# Tuning a minibinder against a Rap1a immunity protein domain

The surface this binder covers is mostly helical: a face rich in glycine and alanine, broken by an aspartate and a glutamine and flanked by aromatic and aliphatic patches. It belongs to a Rap1a immunity protein domain-containing protein from Alcaligenaceae. Every structure and binding outcome here comes from computation, with nothing measured at the bench.

Target sequence: MKLFVPLLSLAALTAQPALAAEPWTGAFWNEQCAPGAGGEASLGCSSFVMGAIDGMRVQSMATKTPLPFCAPGNVSTGRTVELFRQRLASRPQDHGLPAVVILVNALGEAYPCKQ

Starting binder, 70 residues in three helices: PMTFEEFYEEFRRRVSEFLENNDDDDDDDLRRLLESFQRRFRRQFGPDYAKYGYAYLGFLFGLLLPYLDN

Backbone model:
């Protein structure tokens, strides 16, 4: 029997379908990443995206599992944030999902890995 | 006082080492590591949370992505 530290975090992430925007949800980041959100919100959006990609890379390297996206090394943070924002705006049905899942799906669609 | 960049690099390093060892006899060890860094972050950088806390939070969620992805 394994009690999962990630499952405890995941359980917290699944409970809020629309009533309050928590920082783990797509709904929260749809607001933070919106074009008119202001400087502090825009900084938060960029910081979150940068951190999330960094965590994915560390996980991938540490466990020797490939990333589910294949972005060129010269892809800017600004471009990545734009992809995230566009997916958030175009898919309100996803706003109850973990934001990092929305982010990785945006990157996988924009930068699919070839055979 | 430690800068956020130094804190973030230490946090990233410690979590990476934990995962690379795959020496996870007890999931409580990972939880305690994360909770320790959460307390240190809140104590030292709480006033700057909006500026720096989201990078830390993003890292945590990116790290845990395999457990969140459906």
């Amino acid at each position: 029997m394994k009690l999962f530290v990630p499952l405890l975090s995941l359980a917290a992430l699944t409970a809020q379908p629309a009533l309050a925007a928590e920082p783990w949800t797509g709904a929260f980041w749809n607001e933070q990443c919106a074009p008119g959100a202001g400087g502090e919100a825009s900084l938060g959006c960029s910081s979150f995206v940068m951190g999330a990609i960094d965590g994915m890379r560390v996980q991938s390297m540490a466990t020797k599992t490939p990333l589910p996206f294949c972005a060129p090394g010269n892809v800017s943070t600004g471009r990545t944030v734009e992809l995230f924002r566009q997916r958030l705006a175009s898919r309100p049905q996803d706003h109850g999902l973990p934001a990092v899942v929305i982010l990785v799906n945006a990157l996988g669609e924009a930068y699919p890995c070839k055979q | 006082p430690m800068t956020f960049e130094e804190f973030y690099e230490e946090f990233r390093r410690r979590v990476s080492e934990f995962l690379e060892n795959n020496d996870d006899d007890d999931d409580d060890d990972l939880r305690r590591l994360l909770e320790s860094f959460q307390r240190r972050f809140r104590r030292q950088f709480g006033p700057d949370y909006a500026k720096y806390g989201y990078a830390y939070l993003g890292f945590l969620f990116g790290l845990l992505l395999p457990y969140l992805d459906n």

Each round makes substitutions in the running best, initially this starting binder, and is compared against it.

## Round 1: Y8F

Under Y8F, predicted binding to the target is worse. Y8, in the binder's first helix, hydrogen-bonds to target D54. Phenylalanine keeps the ring but lacks the hydroxyl, and the variant has no reliable docked position. That suggests the polar tip matters beside this carboxylate.

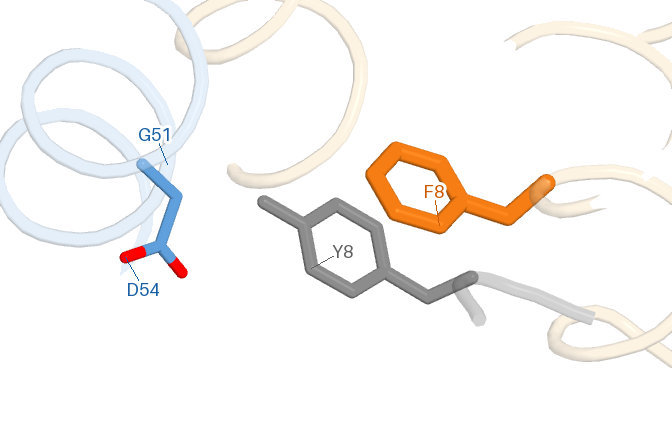
Y8F near target G51 and D54, with the old side chain gray, the new one orange and target residues blue. Each close-up shows one of several predicted models, with close polar atoms joined by dashes; the text goes by what most predictions agree on, which may be fewer bonds.

## Round 2: E10N/L34Y/F59V

For E10N/L34Y/F59V, the computed verdict is destabilizing for binding, and the complex is uncertain. Binder E10 and L34 have no consistent target contact. F59, in helix 3, lies across target G51, D54, G55 and V58 and shares a backbone hydrogen bond with G51. Valine would cover much less of that patch, making it the natural suspect, though it isn't tested alone.

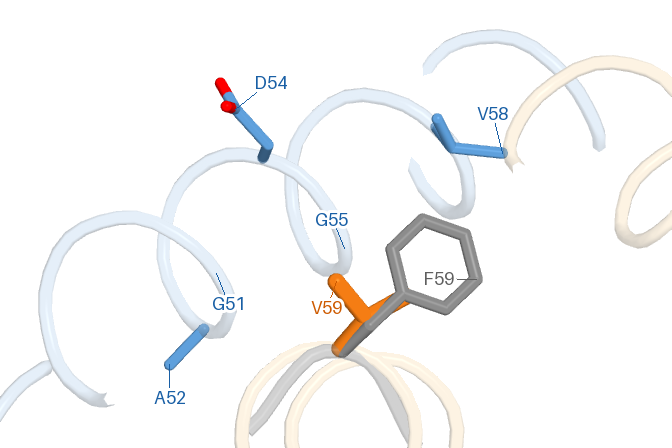
F59V beside target G51, D54, G55 and V58.

## Round 3: R13K/F59V/Y67L

R13K/F59V/Y67L gives a worse binder in the prediction. Again no convincing complex forms, and again F59V's companions replace binder residues without steady target contacts. The repeat strengthens the case against valine without proving it.

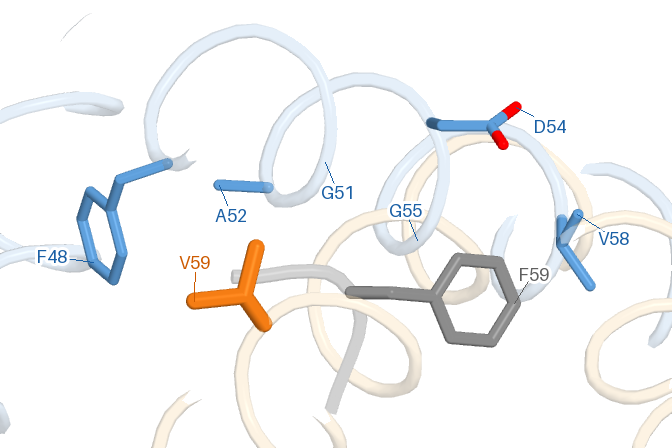
F59V overlaid on the earlier design's pose, near target F48, G51, G55 and V58.

## Round 4: E20R/D23P/L57Q

The E20R/D23P/L57Q variant gains predicted affinity. In helix 1, R20 reaches target A62, which E20 did not. In helix 3, L57 only grazed target P23 and F48, whereas Q57 hydrogen-bonds to the P23 backbone and rests against F48. Glutamine plausibly suits this spot by offering both an amide and a short greasy stem. The binder's own new P23 sits in a loop with no steady target contact.

Elsewhere, binder L19 picks up target Q59, while binder F61 loses target F48. The credit can't be divided, and all three substitutions enter the running best.

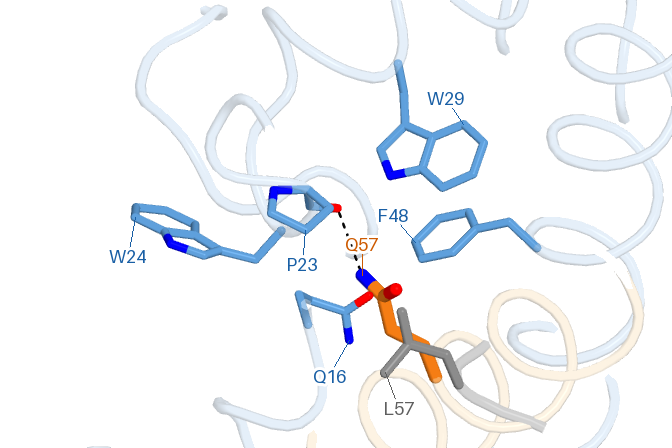
L57Q with target P23, W24, W29 and F48.

## Round 5: Y54I/Y67S

Under Y54I/Y67S, modelled binding is far worse, with no dependable pose. Binder Y54, in helix 3, sits against target F28, W29 and F48, an aromatic cluster that a short, branched isoleucine probably can't engage as well. Binder Y67 only skims target K2, L3 and Q59, so Y54I is the likelier cause.

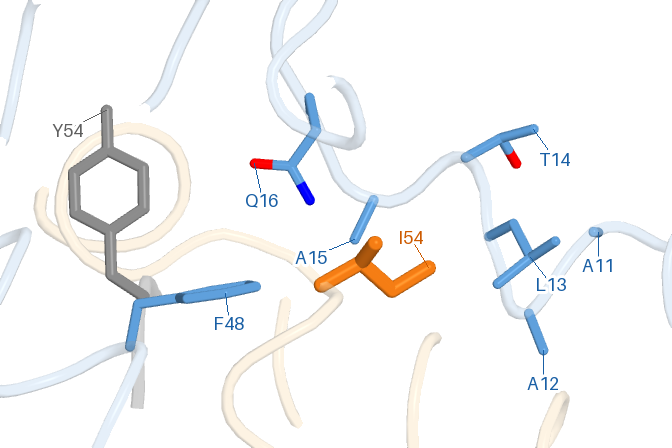
Y54I superposed on the earlier design's pose, with target L13, Q16 and F48 among the residues drawn.

## Round 6: S16A

S16A comes out as stabilizing for predicted binding. Serine and alanine at this helix 1 position both make only glancing contact with target V58 and A62, so the contacts don't explain the gain. Alanine's stronger helix preference, or its better match to nonpolar neighbors, may help. A16 is carried forward.

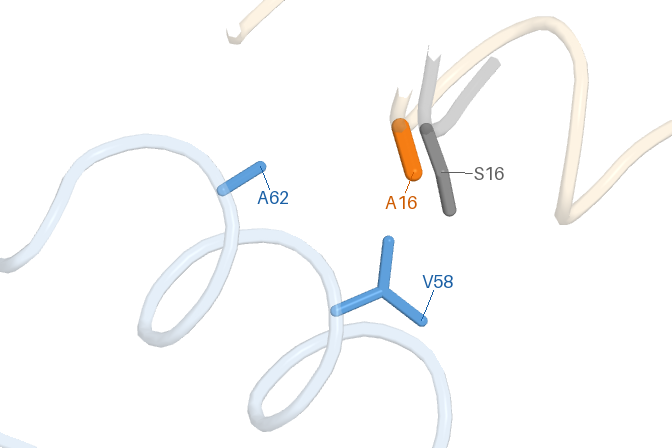
S16A next to target V58 and A62.

## Round 7: Y8R/L63E

Y8R/L63E makes a much worse binder by computation, and its placement is unreliable. Arginine might seem a good partner for target D54, but it gives up Y8's ring and hydroxyl. Binder L63, in helix 3, lies on target G55 and Q59, with a backbone hydrogen bond to Q59, and glutamate would put a charge into that close packing. Either substitution could be responsible.

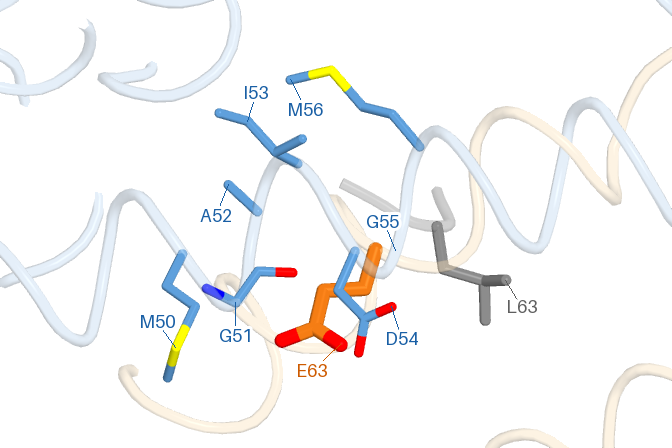
L63E placed on the earlier design's pose, near target D54, G55 and M56.

## Round 8: D27V/Q57A/F59V

The D27V/Q57A/F59V variant loses a great deal of predicted affinity and has no trustworthy pose. Binder D27, in helix 2, makes no steady target contact, and Q57 now only brushes target P23 and W24. Shrinking F59 over target G55 and V58 remains the main suspect, perhaps compounded by removing the Q57 amide.

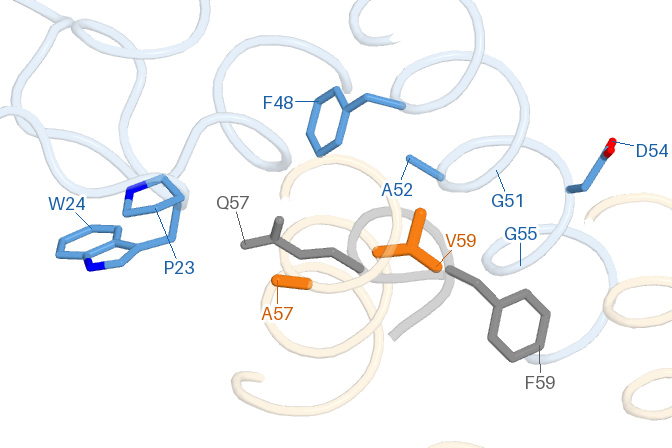
F59V and Q57A with target P23, W24, F48, G51 and G55.

## Round 9: F61E

Under F61E, the model expects worse binding. Binder F61, in helix 3, nestles against target L7, W24 and V100, and glutamate keeps only V100. Binder Q57 regains target F48, but binder Y8 stops packing against target D54. A carboxylate is presumably a poor replacement for a ring in such oily surroundings.

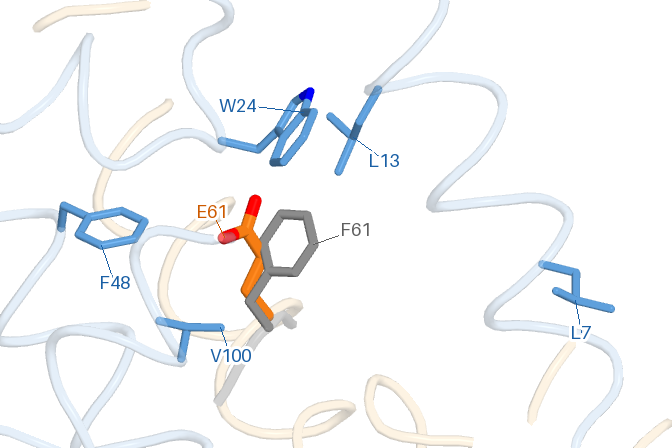
F61E among target L7, W24, F48 and V100.

## Round 10: R20N

The predicted effect of R20N is to destabilize binding. Binder R20 leans on target A62, whereas the shorter asparagine hardly reaches A62 or K64. The salt bridge from binder R12 to target D54 also disappears. Arginine's reach or charge may help seat helix 1, which suggests it contributed in round 4.

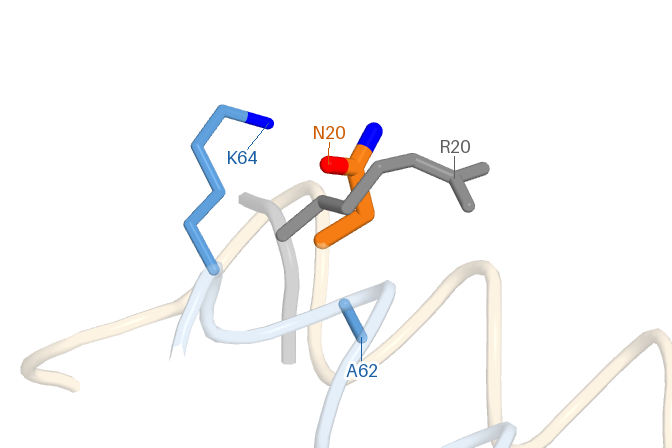
R20N beside target A62 and K64.

## Round 11: L30G/Y49F/Y67R

L30G/Y49F/Y67R yields a far poorer predicted binder, with no settled complex. Binder L30 has no steady target contact, Y49 grazes target L13, and Y67 grazes target F4 and Q59. Such light contacts don't account for the loss. Glycine could weaken helix 2, but that is a guess.

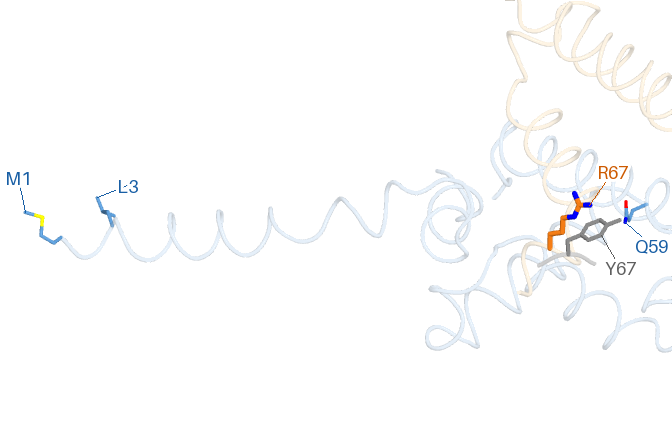
Y67R near target M1, L3 and Q59.

## Round 12: Y49I

The Y49I variant drops sharply in predicted affinity. Yet in helix 3, I49 packs against target L13 where tyrosine scarcely touched it, and binder L64 and L65 gain target L3 and V100, respectively. What goes is the salt bridge between binder R12 and target D54, as in round 10. One reading is that the binder shifts, and the extra greasy contact can't make up for that pairing.

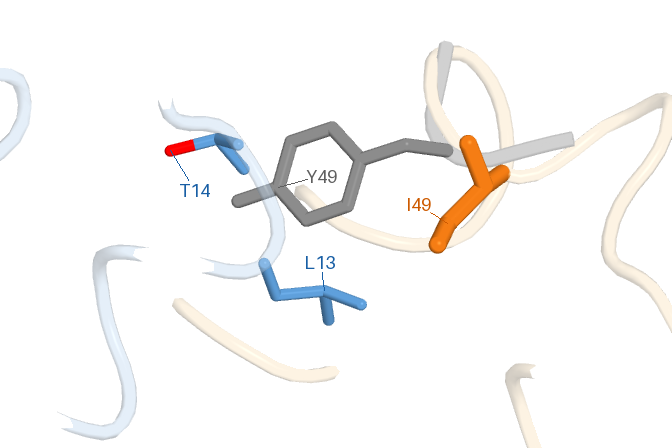
Y49I with target L13 and T14.

## Round 13: A55M

Under A55M, predicted binding improves. Binder A55, in helix 3, reaches only target S47, while methionine keeps S47 and extends to target M50. A backbone hydrogen bond also appears between binder G58 and target A52. The flexible nonpolar side chain seems to cover surface that alanine left bare, and it joins the running best.

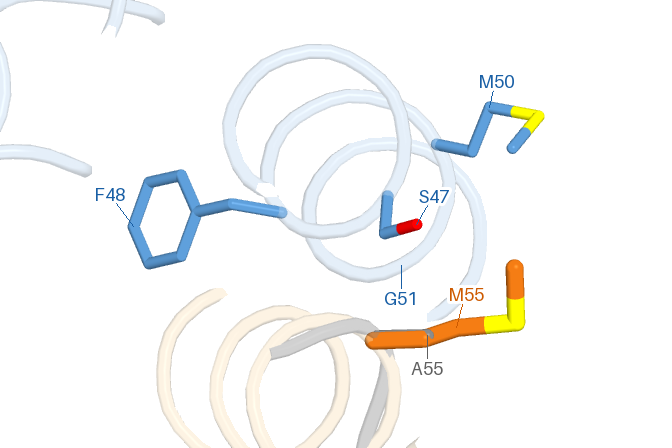
A55M alongside target S47, F48, M50 and G51.

## Round 14: F59Y

F59Y is computed to be strongly destabilizing for binding. A single added hydroxyl leaves the binder without a credible pose. F59 fits over target G51, D54, G55 and V58, where the glycines let a ring approach the helix backbone closely. Taken with the valine variants, this suggests a tight fit that valine underfills and tyrosine makes too long or too polar.

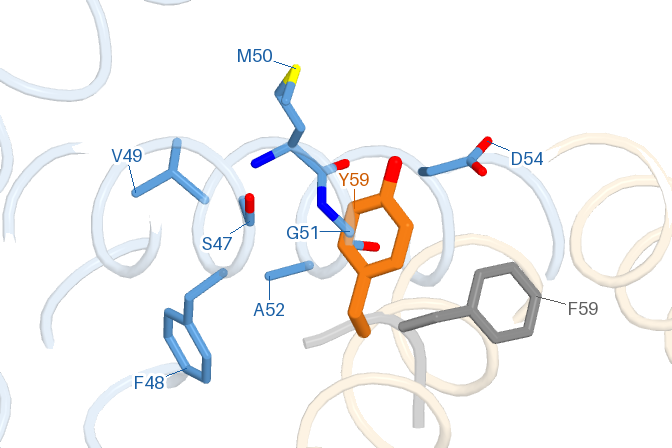
F59Y laid over the earlier design's pose, near target M50, G51, A52 and D54.

## Round 15: F41E/R42L/G62Y

F41E/R42L/G62Y produces a much weaker binder in the model, with uncertain docking. Binder F41 and R42, in helix 2, have no steady target contacts, although F41E could disturb the binder's fold. Binder G62, in helix 3, lightly touches target A52, G55, M56 and V100. A tyrosine there may hold the helices apart, but the effects can't be separated.

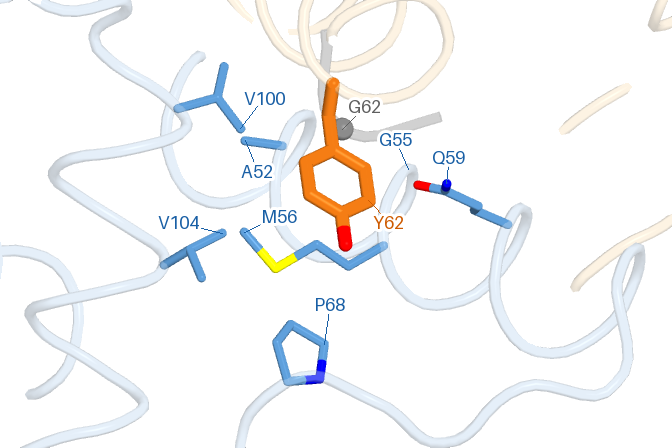
G62Y amid target A52, G55, M56 and V100.

## Round 16: F59V/F61A

The F59V/F61A variant suffers a large loss of expected affinity, and no reliable complex emerges. Two binder rings go at once: F59 from the target's G51/G55 patch and F61 from target W24 and V100. The small replacements probably leave both sites underfilled.

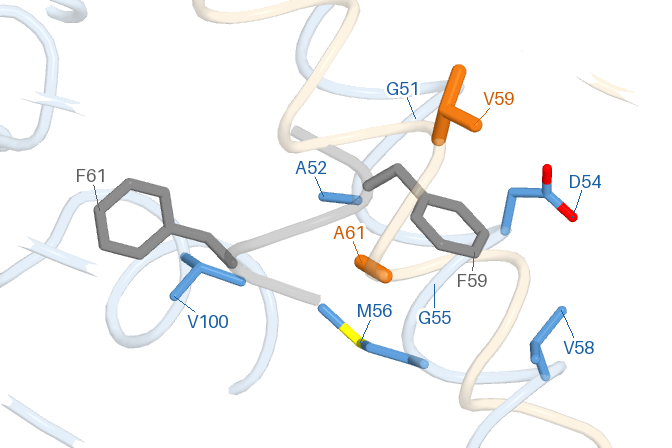
F61A and F59V mapped onto the earlier design's pose, with target G51, G55, V58 and V100.

## Round 17: L19F/D27E

Under L19F/D27E, binding is predicted to be better. In helix 1, L19 contacts target Q59 and A62, while F19 keeps Q59 and trades A62 for T63. The broader ring may cover this end of the target helix more effectively. Binder position 27 makes no steady target contact either way, though glutamate could favor helix 2. Both substitutions are kept, with neither isolated.

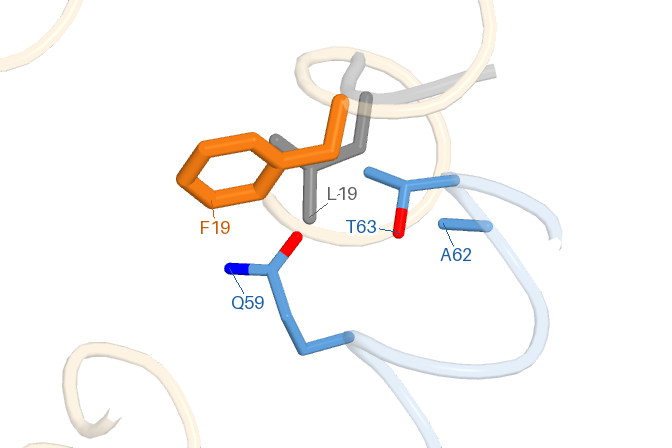
L19F against target Q59, A62 and T63.

## Round 18: D69L

For D69L, the prediction is a large destabilization of binding. Binder D69, in the terminal loop, has no steady target contact, and leucine finds one on target V101. However, binder F19 loses its packing on target Q59, and binder L63 loses target G55. The new contact at the edge may pull the binder out of its better seat.

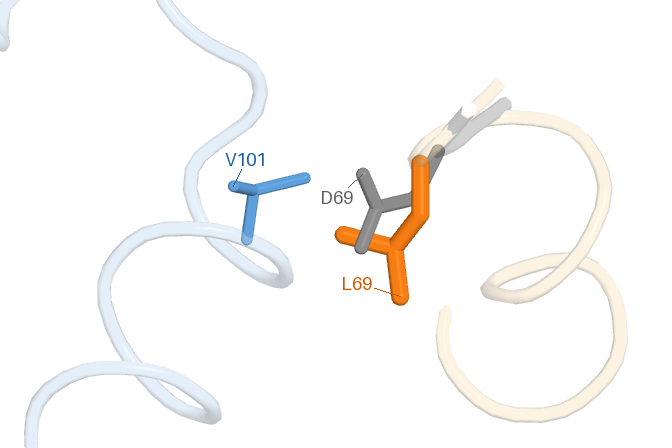
D69L near target V101, with the old binder superposed on the new pose.

## The final design

The best design overall is the round 17 variant, carrying S16A/L19F/E20R/D23P/D27E/A55M/L57Q. Its predicted binding is far better than the starting binder's, and its interface is modelled with confidence.

Final sequence: PMTFEEFYEEFRRRVAEFFRNNPDDDEDDLRRLLESFQRRFRRQFGPDYAKYGYMYQGFLFGLLLPYLDN

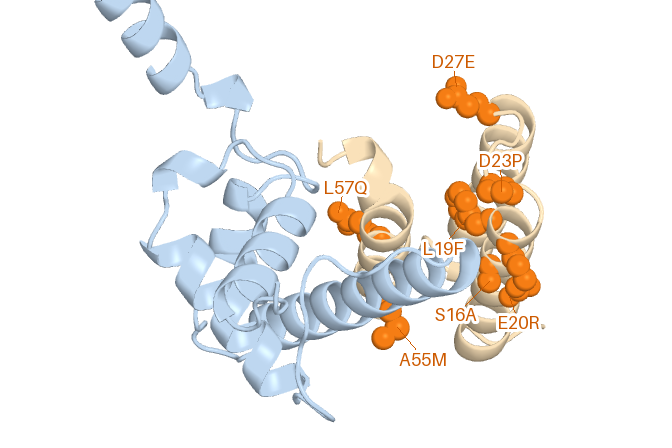
The whole final complex, with the target pale blue, the binder pale orange and side chains that differ from the start as orange spheres.

## What this target wants from a binder

The predictions favor a largely hydrophobic helix 3 pressed against the target's glycine-rich face. At its center they favor phenylalanine at binder 59, over target G51 and G55. Binder Y54 supplies a ring for target F28 and W29, and binder F61 another for target W24 and V100. A longer nonpolar side chain, methionine, suits binder 55 beside target S47 and M50. Binder L63 and P66 rest on target Q59, and binder L65, never varied, covers target M56 and the nearby valines.

The favored polar anchors are binder Y8's hydroxyl and R12's positive charge, both paired with target D54, along with binder Q57's amide at the target P23 backbone. Further along helix 1, the predictions favor alanine at 16 and arginine at 20. F19, like Q57, has support only in combination with other substitutions.

They disfavor removing the hydroxyl at binder 8, adding one at 59, or putting a negative charge at 61. From combined substitutions, they also caution against smaller side chains at 54, 59 and 61, bulk at 62 and charge at 63. Finally, they disfavor extra hydrophobic contact at the edges, as with Y49I and D69L, when it comes at the expense of the D54 salt bridge or the packing along the central target helix.